Q: How can one small protein grip a surface that mixes greasy strand residues with polar, lysine-rich loops? It has to cover hydrophobic side chains without leaving buried charges unpaired. Here that surface belongs to a DUF493 domain-containing protein from Ignavibacteriota.

The target sequence: MIIGEGNKKPNIEYPCKWTFKVIGNDLEKMIAAMEEVSTGFDYEITSSNISKKGNYFSMNLIVLLNSDTERISIYNLLSERPCIKYIL

The starting minibinder, 91 residues long: DEEDFLKQIDKFLHSKISVEYLVNQLAGNKFVKKYIEFLRRKYKSREEQRKAFSQVIYEILKTNYGMEDEVIELVLDVFDEVFDGLIDYYQ

Computed backbone of the complex, before any changes:
């Protein structure tokens, strides 16, 4: 396993508020997914943008995180939801 | 130059790191620095530099990730902030 060769690794200091910017095609289902994934966390959901044709939405899920384990867990759970197409 | 820069963008897009932290991740990267310096030499205005930056981002999202133009529209809004951060960092 090659670790850190030529790549800058993130140095995330916890606790921190982390923003997951999600893009998907169903606003109601996206909000429900973000709420379900964030159960038990201090979180906030804000809207961001709607595509010109109105078929895609971006939203921010802001979560107070205490560890990389929590961050990666939330990322993976979000990515499993069909309505969430991309996480930035 | 452009190819090396895009490799850095591609690595980031596979990293599970929020785009909010992208400038921090790319700051000090020699390939990113060279690309920003190239944009500044080739284009006189910040808006021309932004358009060139956005065009290369569009291309990688389209060709490598198969994103629809409607999705790319939303992603490019985020990369506008990345552009501003990188330009400010390397000024």
């Amino acid at each position: 396993m090659i670790i850190g060769e030529g790549n800058k690794k993130p140095n995330i200091e916890y606790p921190c508020k982390w923003t997951f910017k999600v893009i998907g095609n169903d606003l109601e289902k996206m909000i429900a997914a973000m709420e379900e994934v964030s159960t038990g966390f201090d979180y906030e959901i804000t809207s961001s943008n709607i595509s010109k044709k109105g078929n895609y939405f971006s939203m921010n899920l802001i979560v107070l995180l205490n560890s990389d384990t929590e961050r990666i867990s939330i990322y993976n759970l979000l990515s499993e939801r069909p309505c969430i197409k991309y996480i930035l | 130059d452009e190819e090396d820069f895009l490799k850095q963008i591609d690595k980031f897009l596979h990293s599970k790191i929020s785009v909010e932290y992208l400038v921090n991740q790319l700051a000090g990267n020699k390939f990113v620095k060279k690309y920003i310096e190239f944009l500044r030499r080739k284009y006189k205005s910040r808006e021309e530099q932004r358009k060139a930056f956005s065009q290369v981002i569009y291309e990688i999202l389209k060709t490598n990730y198969g994103m629809e133009d409607e999705v790319i529209e939303l992603v490019l809004d985020v990369f506008d902030e990345v552009f501003d951060g990188l330009i400010d960092y390397y000024q």

A: Every structure and binding effect discussed here is computed, and none is measured. Each variant is compared with the working design, meaning the best one so far.

Q: Does a variant with p.Glu20Asp, p.Tyr21Phe and p.Glu73Gly retain, exceed or fall short of the starting design's binding?

A: It is predicted to retain it. Binder Asp20 trades a hydrogen bond with target Thr19 for a salt bridge with target Lys21, Phe21 still rests on target Trp18, and Gly73 gives up target Ser51 and Lys52. These effects may cancel, and the starting design stays.

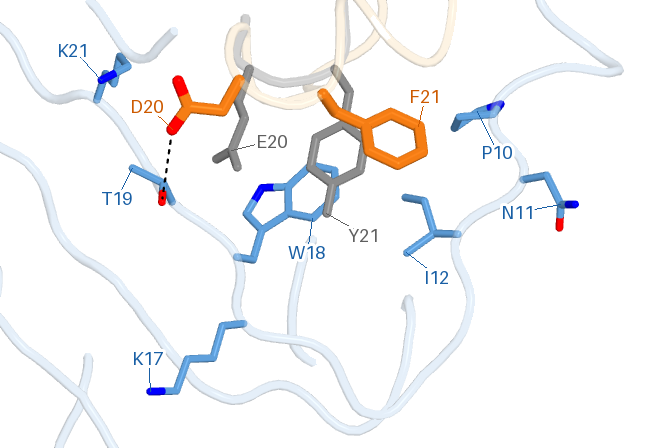
Replacements p.Tyr21Phe and p.Glu20Asp, with old side chains gray, new ones orange, and target residues including Trp18, Thr19 and Lys21 blue. Only one of the repeated predictions is pictured each time, with dashes for its possible hydrogen bonds; the description keeps to bonds found in a majority of the models.

Q: Would p.Glu70Asp count as affinity-maturing?

A: No, it erodes predicted affinity. Binder Glu70 hydrogen-bonds to target Ser51 and Asn55 and to the backbone of Gly54 and Asn55. Aspartate keeps Ser51 but otherwise bonds to the target backbone at Lys52 and Lys53. The charge is unchanged, so reach probably matters.

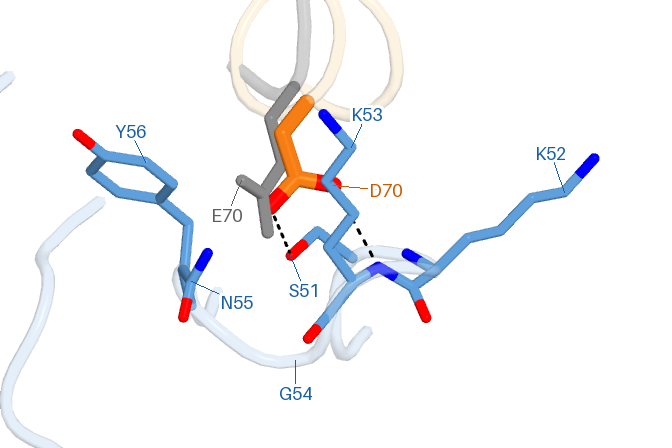
Replacement p.Glu70Asp beside target Ser51 through Tyr56.

Q: Would p.Glu20Asn, p.Glu73Trp and p.Leu74Ser be a gain or a loss?

A: A large predicted loss, with no reliable placement of the binder. Its Leu74 had nestled among target Ile23, Tyr56 and Phe57, which a small, polar serine would probably cover poorly, though any of the three replacements could contribute.

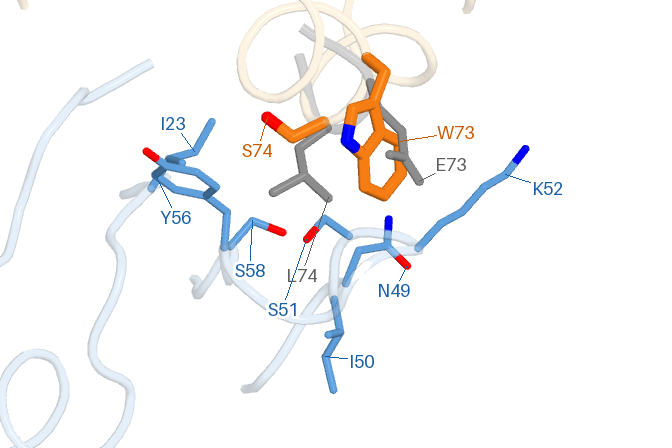
Replacements p.Glu73Trp and p.Leu74Ser, overlaid on the earlier pose, near target Ile23, Lys52 and Tyr56.

Q: Imagine a version differing only by p.Ile17Val and p.Tyr65Ser. How would its affinity compare?

A: Much lower, as modelled. Binder Ile17 lies against target Pro10 and Trp18, whereas valine, in a shifted pose, only grazes target Leu88. Ser65 loses a faint contact with target Tyr86. Reduced hydrophobic coverage is a plausible cause.

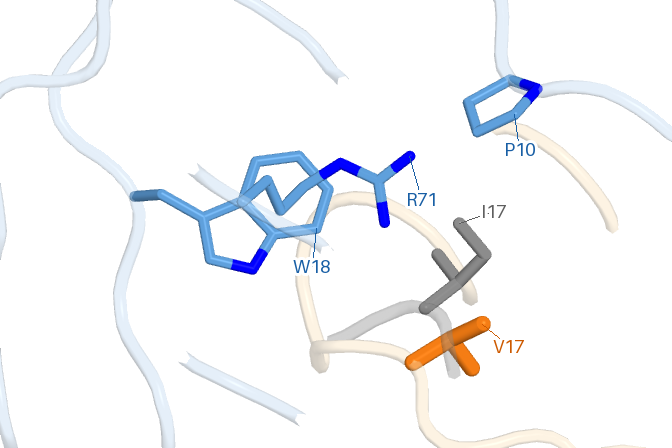
Replacement p.Ile17Val with target Pro10, Trp18 and Arg71.

Q: If we make p.Lys30Ser, do we lose affinity?

A: No, we gain predicted affinity, and this becomes the working design. Neither side chain holds a target contact, so the cause is unclear. The binder does resettle: its Phe12 meets target Leu88, and its Ser15 takes over from Lys16 in contacting target Arg71 and Tyr75.

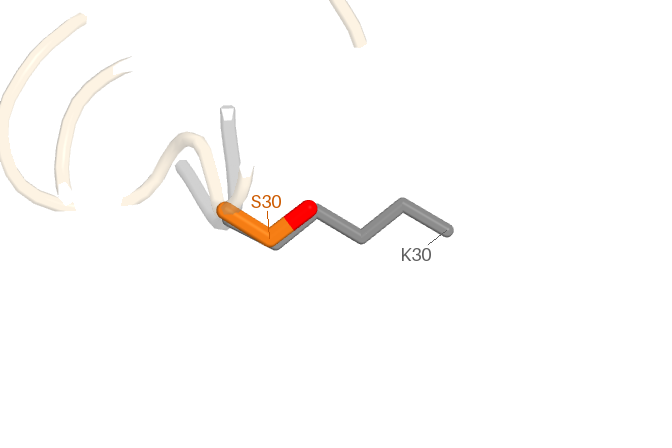
Replacement p.Lys30Ser, the old binder overlaid on the new pose, with no target residue near enough to draw.

Q: Verdict on p.Val78Asp?

A: Neutral in the prediction, so it is not kept. Binder Asp78 still leans on target Lys21 and adds a salt bridge to it. The cost of stripping water from those charges may offset their attraction.

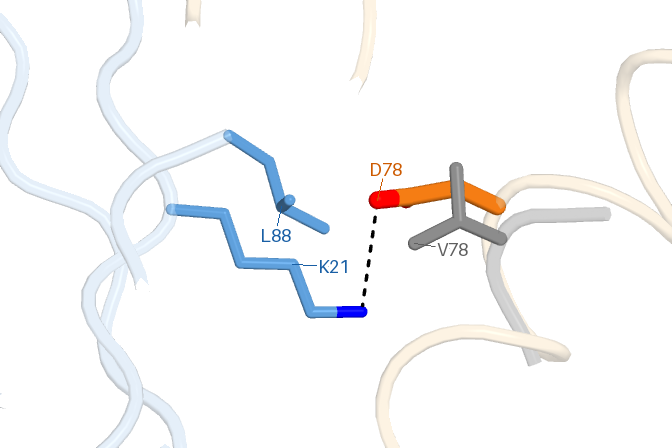
Replacement p.Val78Asp with target Lys21 and Leu88.

Q: How does a variant with p.His14Lys, p.Val19Glu and p.Tyr35Leu measure up to the working design?

A: It retains the computed binding and is set aside. Binder position 14 brushes target Tyr75 and Ile87 either way, Glu19 only just reaches target Lys21, and position 35 makes no lasting contact.

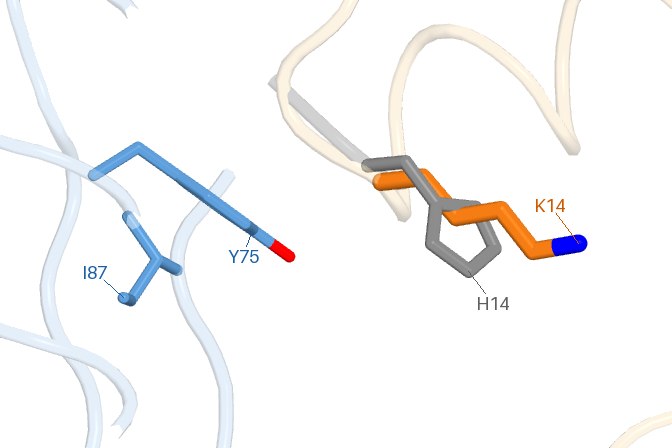
Replacement p.His14Lys with target Tyr75 and Ile87.

Q: Would p.Phe12Leu mature affinity?

A: No, predicted affinity erodes sharply. Leucine still touches target Leu88, but the pose moves and binder Ser15 loses its links to target Arg71, Tyr75 and the Leu88 backbone. The larger aromatic ring may brace that arrangement.

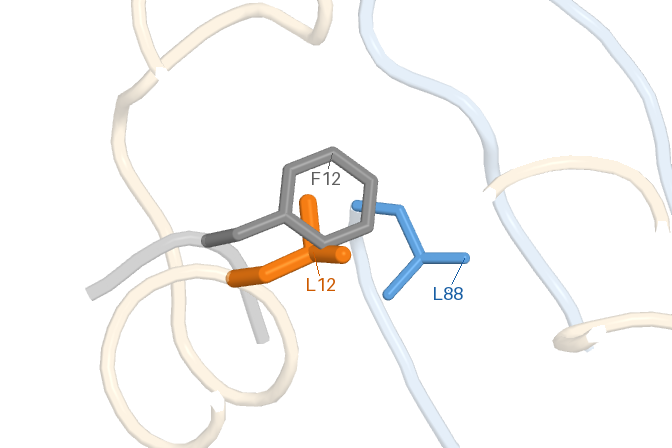
Replacement p.Phe12Leu with target Leu88.

Q: Gain or loss for p.Lys16Leu, p.Met67Val and p.Leu74Tyr?

A: A large modelled loss, without a trustworthy pose. Beforehand, binder Lys16 is marginal, Met67 rests on target Tyr86, and Leu74 is closely surrounded. Tyrosine may be too bulky there, but its effect is not isolated.

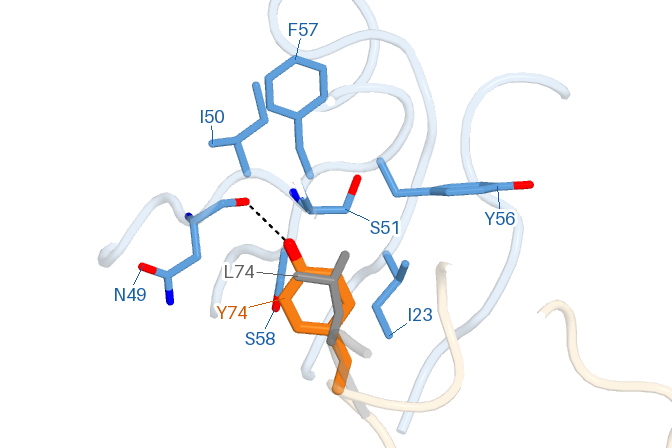
Replacement p.Leu74Tyr with target residues including Ile23, Asn49 and Tyr56.

Q: Suppose the only differences are p.Glu70Val, p.Glu73Arg and p.Val78Ala. How does affinity compare?

A: It is expected to be far lower, and no dependable pose emerges. Valine cannot make the side-chain hydrogen bonds of binder Glu70, arginine puts positive charge where glutamate met target Lys52, and alanine offers target Lys21 less surface. Each could contribute.

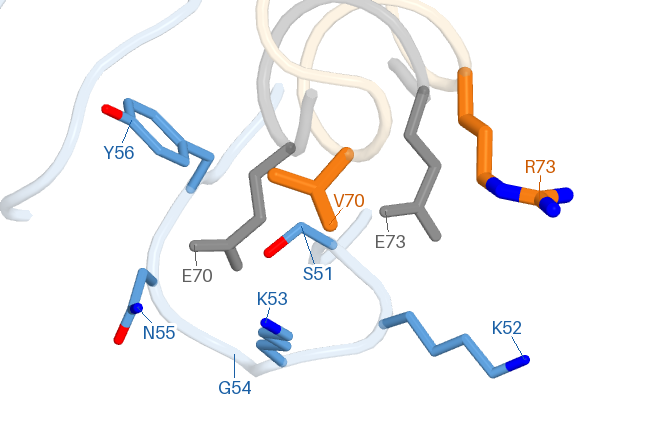
Replacements p.Glu70Val and p.Glu73Arg beside target Ser51 through Tyr56.

Q: Do we lose affinity with p.Lys11Leu and p.Tyr21Met?

A: No, computed affinity rises, and both join the working design. Binder Leu11 lies against target Lys9, where lysine had no stable partner. Binder position 21 leaves Lys9 for target Pro10, Ile12 and Trp18, a hydrophobic cluster that flexible methionine plausibly fits well. The credit cannot be divided.

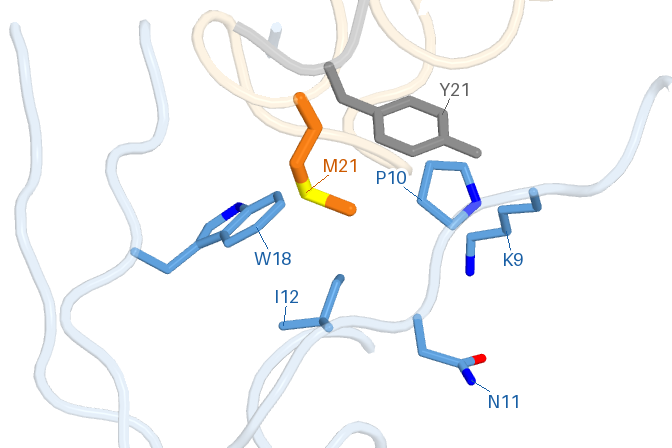
Replacement p.Tyr21Met with target Lys9 through Ile12 and Trp18.

Q: Your verdict on p.Leu13Met with p.His14Lys?

A: Strongly detrimental, by prediction. Both binder positions only skim the target beforehand; afterwards Met13 grazes target Leu88 and Lys14 has no steady partner. The pose shifts, and binder Ser15 again loses target Arg71 and Tyr75, suggesting an indirect effect.

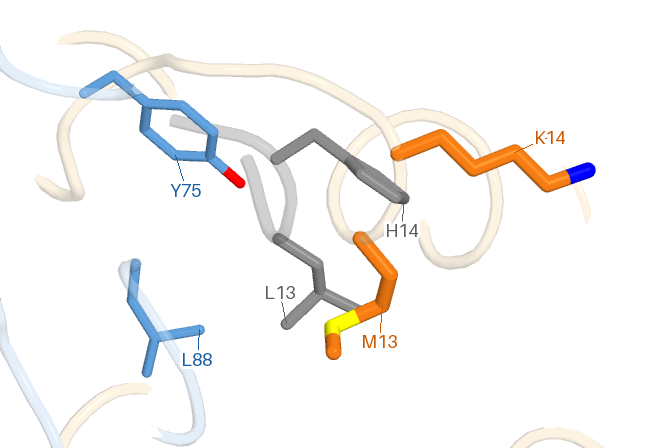
Replacements p.Leu13Met and p.His14Lys with target Tyr75 and Leu88.

Q: Does p.Glu70Met with p.Leu74Lys match, exceed or fall short of the working design?

A: Its predicted binding falls far short. Binder Met70 touches target Gly54 and Tyr56 but makes none of glutamate's hydrogen bonds. Lys74 keeps only target Ile23 and Tyr56 as neighbours, probably poor company for a charge.

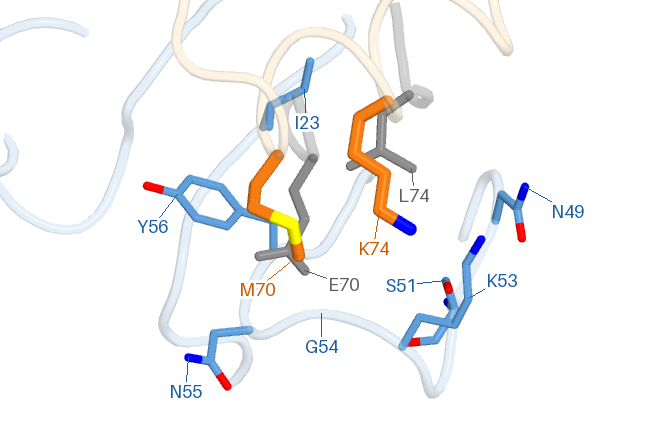
Replacements p.Leu74Lys and p.Glu70Met with target residues including Ile23, Ser51 and Tyr56.

Q: Is p.Asn64Arg an affinity-maturing change?

A: No, modelled affinity stays flat, so asparagine remains. Neither side chain engages the target consistently, although binder Ser15 picks up target Ile87.

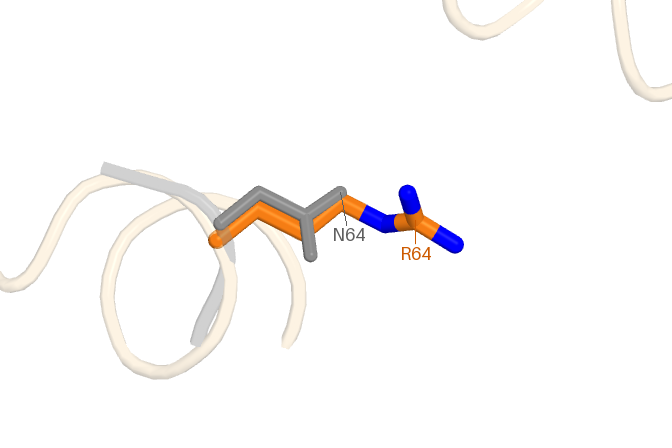
Replacement p.Asn64Arg, with no target residue near enough to draw.

Q: Would p.Gln25Arg with p.Glu70Tyr bring a gain or a loss?

A: A large computed loss. Binder Arg25 loosens the contact glutamine had with target Pro10. Tyr70 still lies against target Ser51, Lys53 and Tyr56 but forms no hydrogen bonds, again suggesting that packing alone is insufficient there.

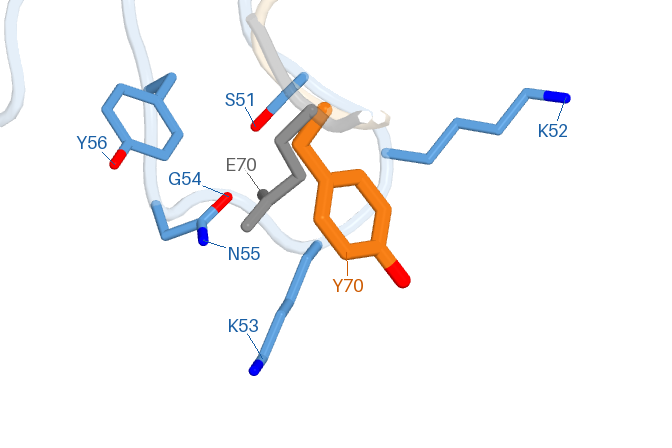
Replacement p.Glu70Tyr beside target Ser51 through Tyr56.

Q: Picture the working design with p.Lys7Tyr, p.Lys16Glu and p.Glu73Phe. How would affinity compare?

A: Higher, as predicted, and all three are carried forward. Binder Tyr7 newly reaches target Asn7 and Lys8. Glu16 forms salt bridges with target Lys9 and Arg71, which lysine only grazed and probably repelled. Phe73 lets go of target Ser51 and Lys52. The charge reversal is an attractive explanation, but is not isolated.

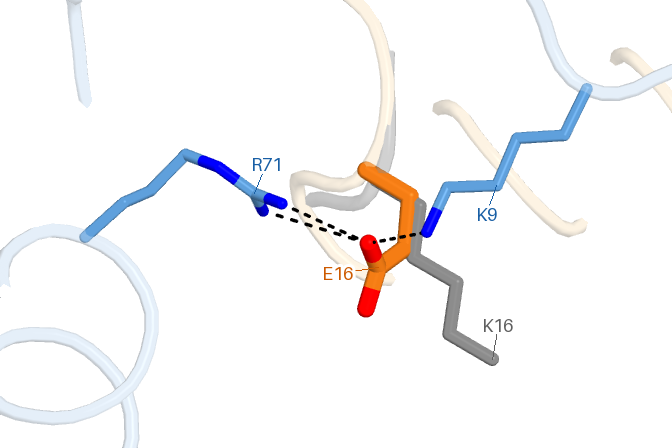
Replacement p.Lys16Glu with target Lys9 and Arg71.

Q: If we make p.His14Lys alone, do we lose affinity?

A: No, predicted affinity is kept, and the working design stands. Either side chain merely brushes target Tyr75 and Ile87. This points to p.Leu13Met, or the pairing, as the earlier problem, though the surrounding design now differs.

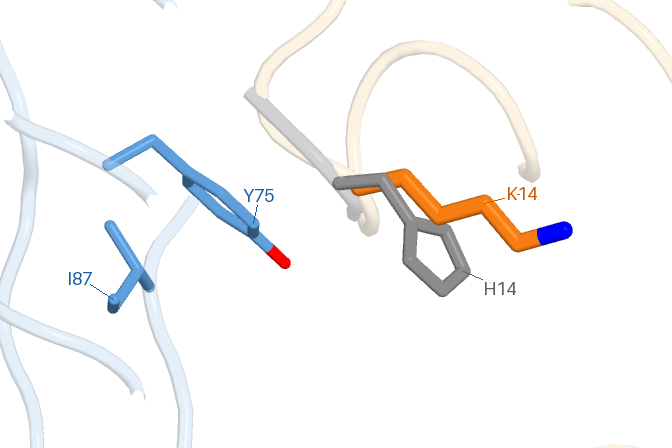
Replacement p.His14Lys beside target Tyr75 and Ile87.

Q: Verdict on p.Asp1Ser, p.Asp4Ala and p.Val71Pro?

A: Neutral as modelled, so none is adopted. Binder Ser1 grazes target Glu5 and Asn7, Ala4 settles against target Gly6 and Asn7, and Pro71 keeps valine's contacts with target Tyr56 and Tyr86. New hydrogen bonds near the target's N-terminus may offset contacts lost by binder Glu68 and Glu70.

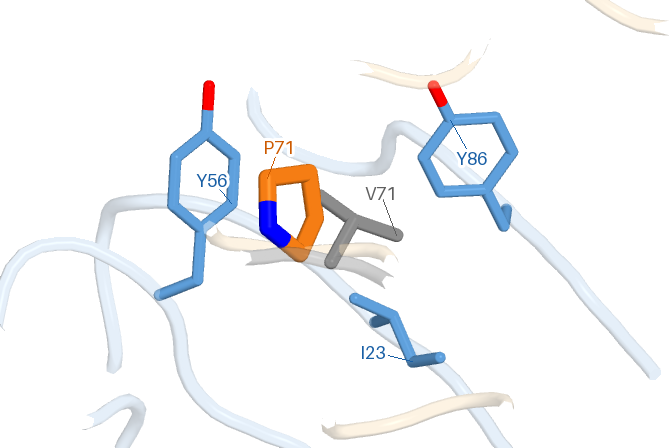
Replacement p.Val71Pro with target Ile23, Tyr56 and Tyr86.

Q: Which design comes out best overall?

A: The one carrying p.Lys7Tyr, p.Lys11Leu, p.Lys16Glu, p.Tyr21Met, p.Lys30Ser and p.Glu73Phe. Its predicted binding is far better than the starting design's, and its interface is confidently modelled.

Its sequence: DEEDFLYQIDLFLHSEISVEMLVNQLAGNSFVKKYIEFLRRKYKSREEQRKAFSQVIYEILKTNYGMEDEVIFLVLDVFDEVFDGLIDYYQ

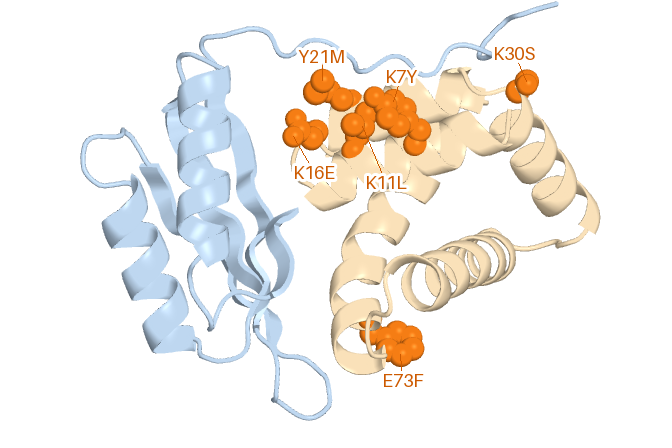
The whole final complex, target pale blue and binder pale orange, with side chains that differ from the start as orange spheres.

Q: What does this target want from a binder?

A: The predictions favor glutamate at binder position 70, long and polar enough to hydrogen-bond across the target loop from Ser51 to Asn55, and phenylalanine at 12 against target Leu88. They favor leucine at 74 beside target Tyr56, though the small, bulky and charged alternatives all come with other replacements. Isoleucine at 17 also seems worth preserving, as does the seating of binder Ser15 against target Arg71 and Tyr75.

As parts of combinations, they favor methionine at 21 on target Pro10, Ile12 and Trp18, tyrosine at 7 and leucine at 11 along the target's N-terminal loop, and an acid at 16 between target Lys9 and Arg71. Serine at 30 helps without an evident contact, while positions 14, 64, 73 and 78 tolerate some change.

They argue against shortening Glu70 or removing its carboxylate, shrinking Phe12, and assuming that every added salt bridge pays: none of the variants that gain one with target Lys21 improves predicted binding.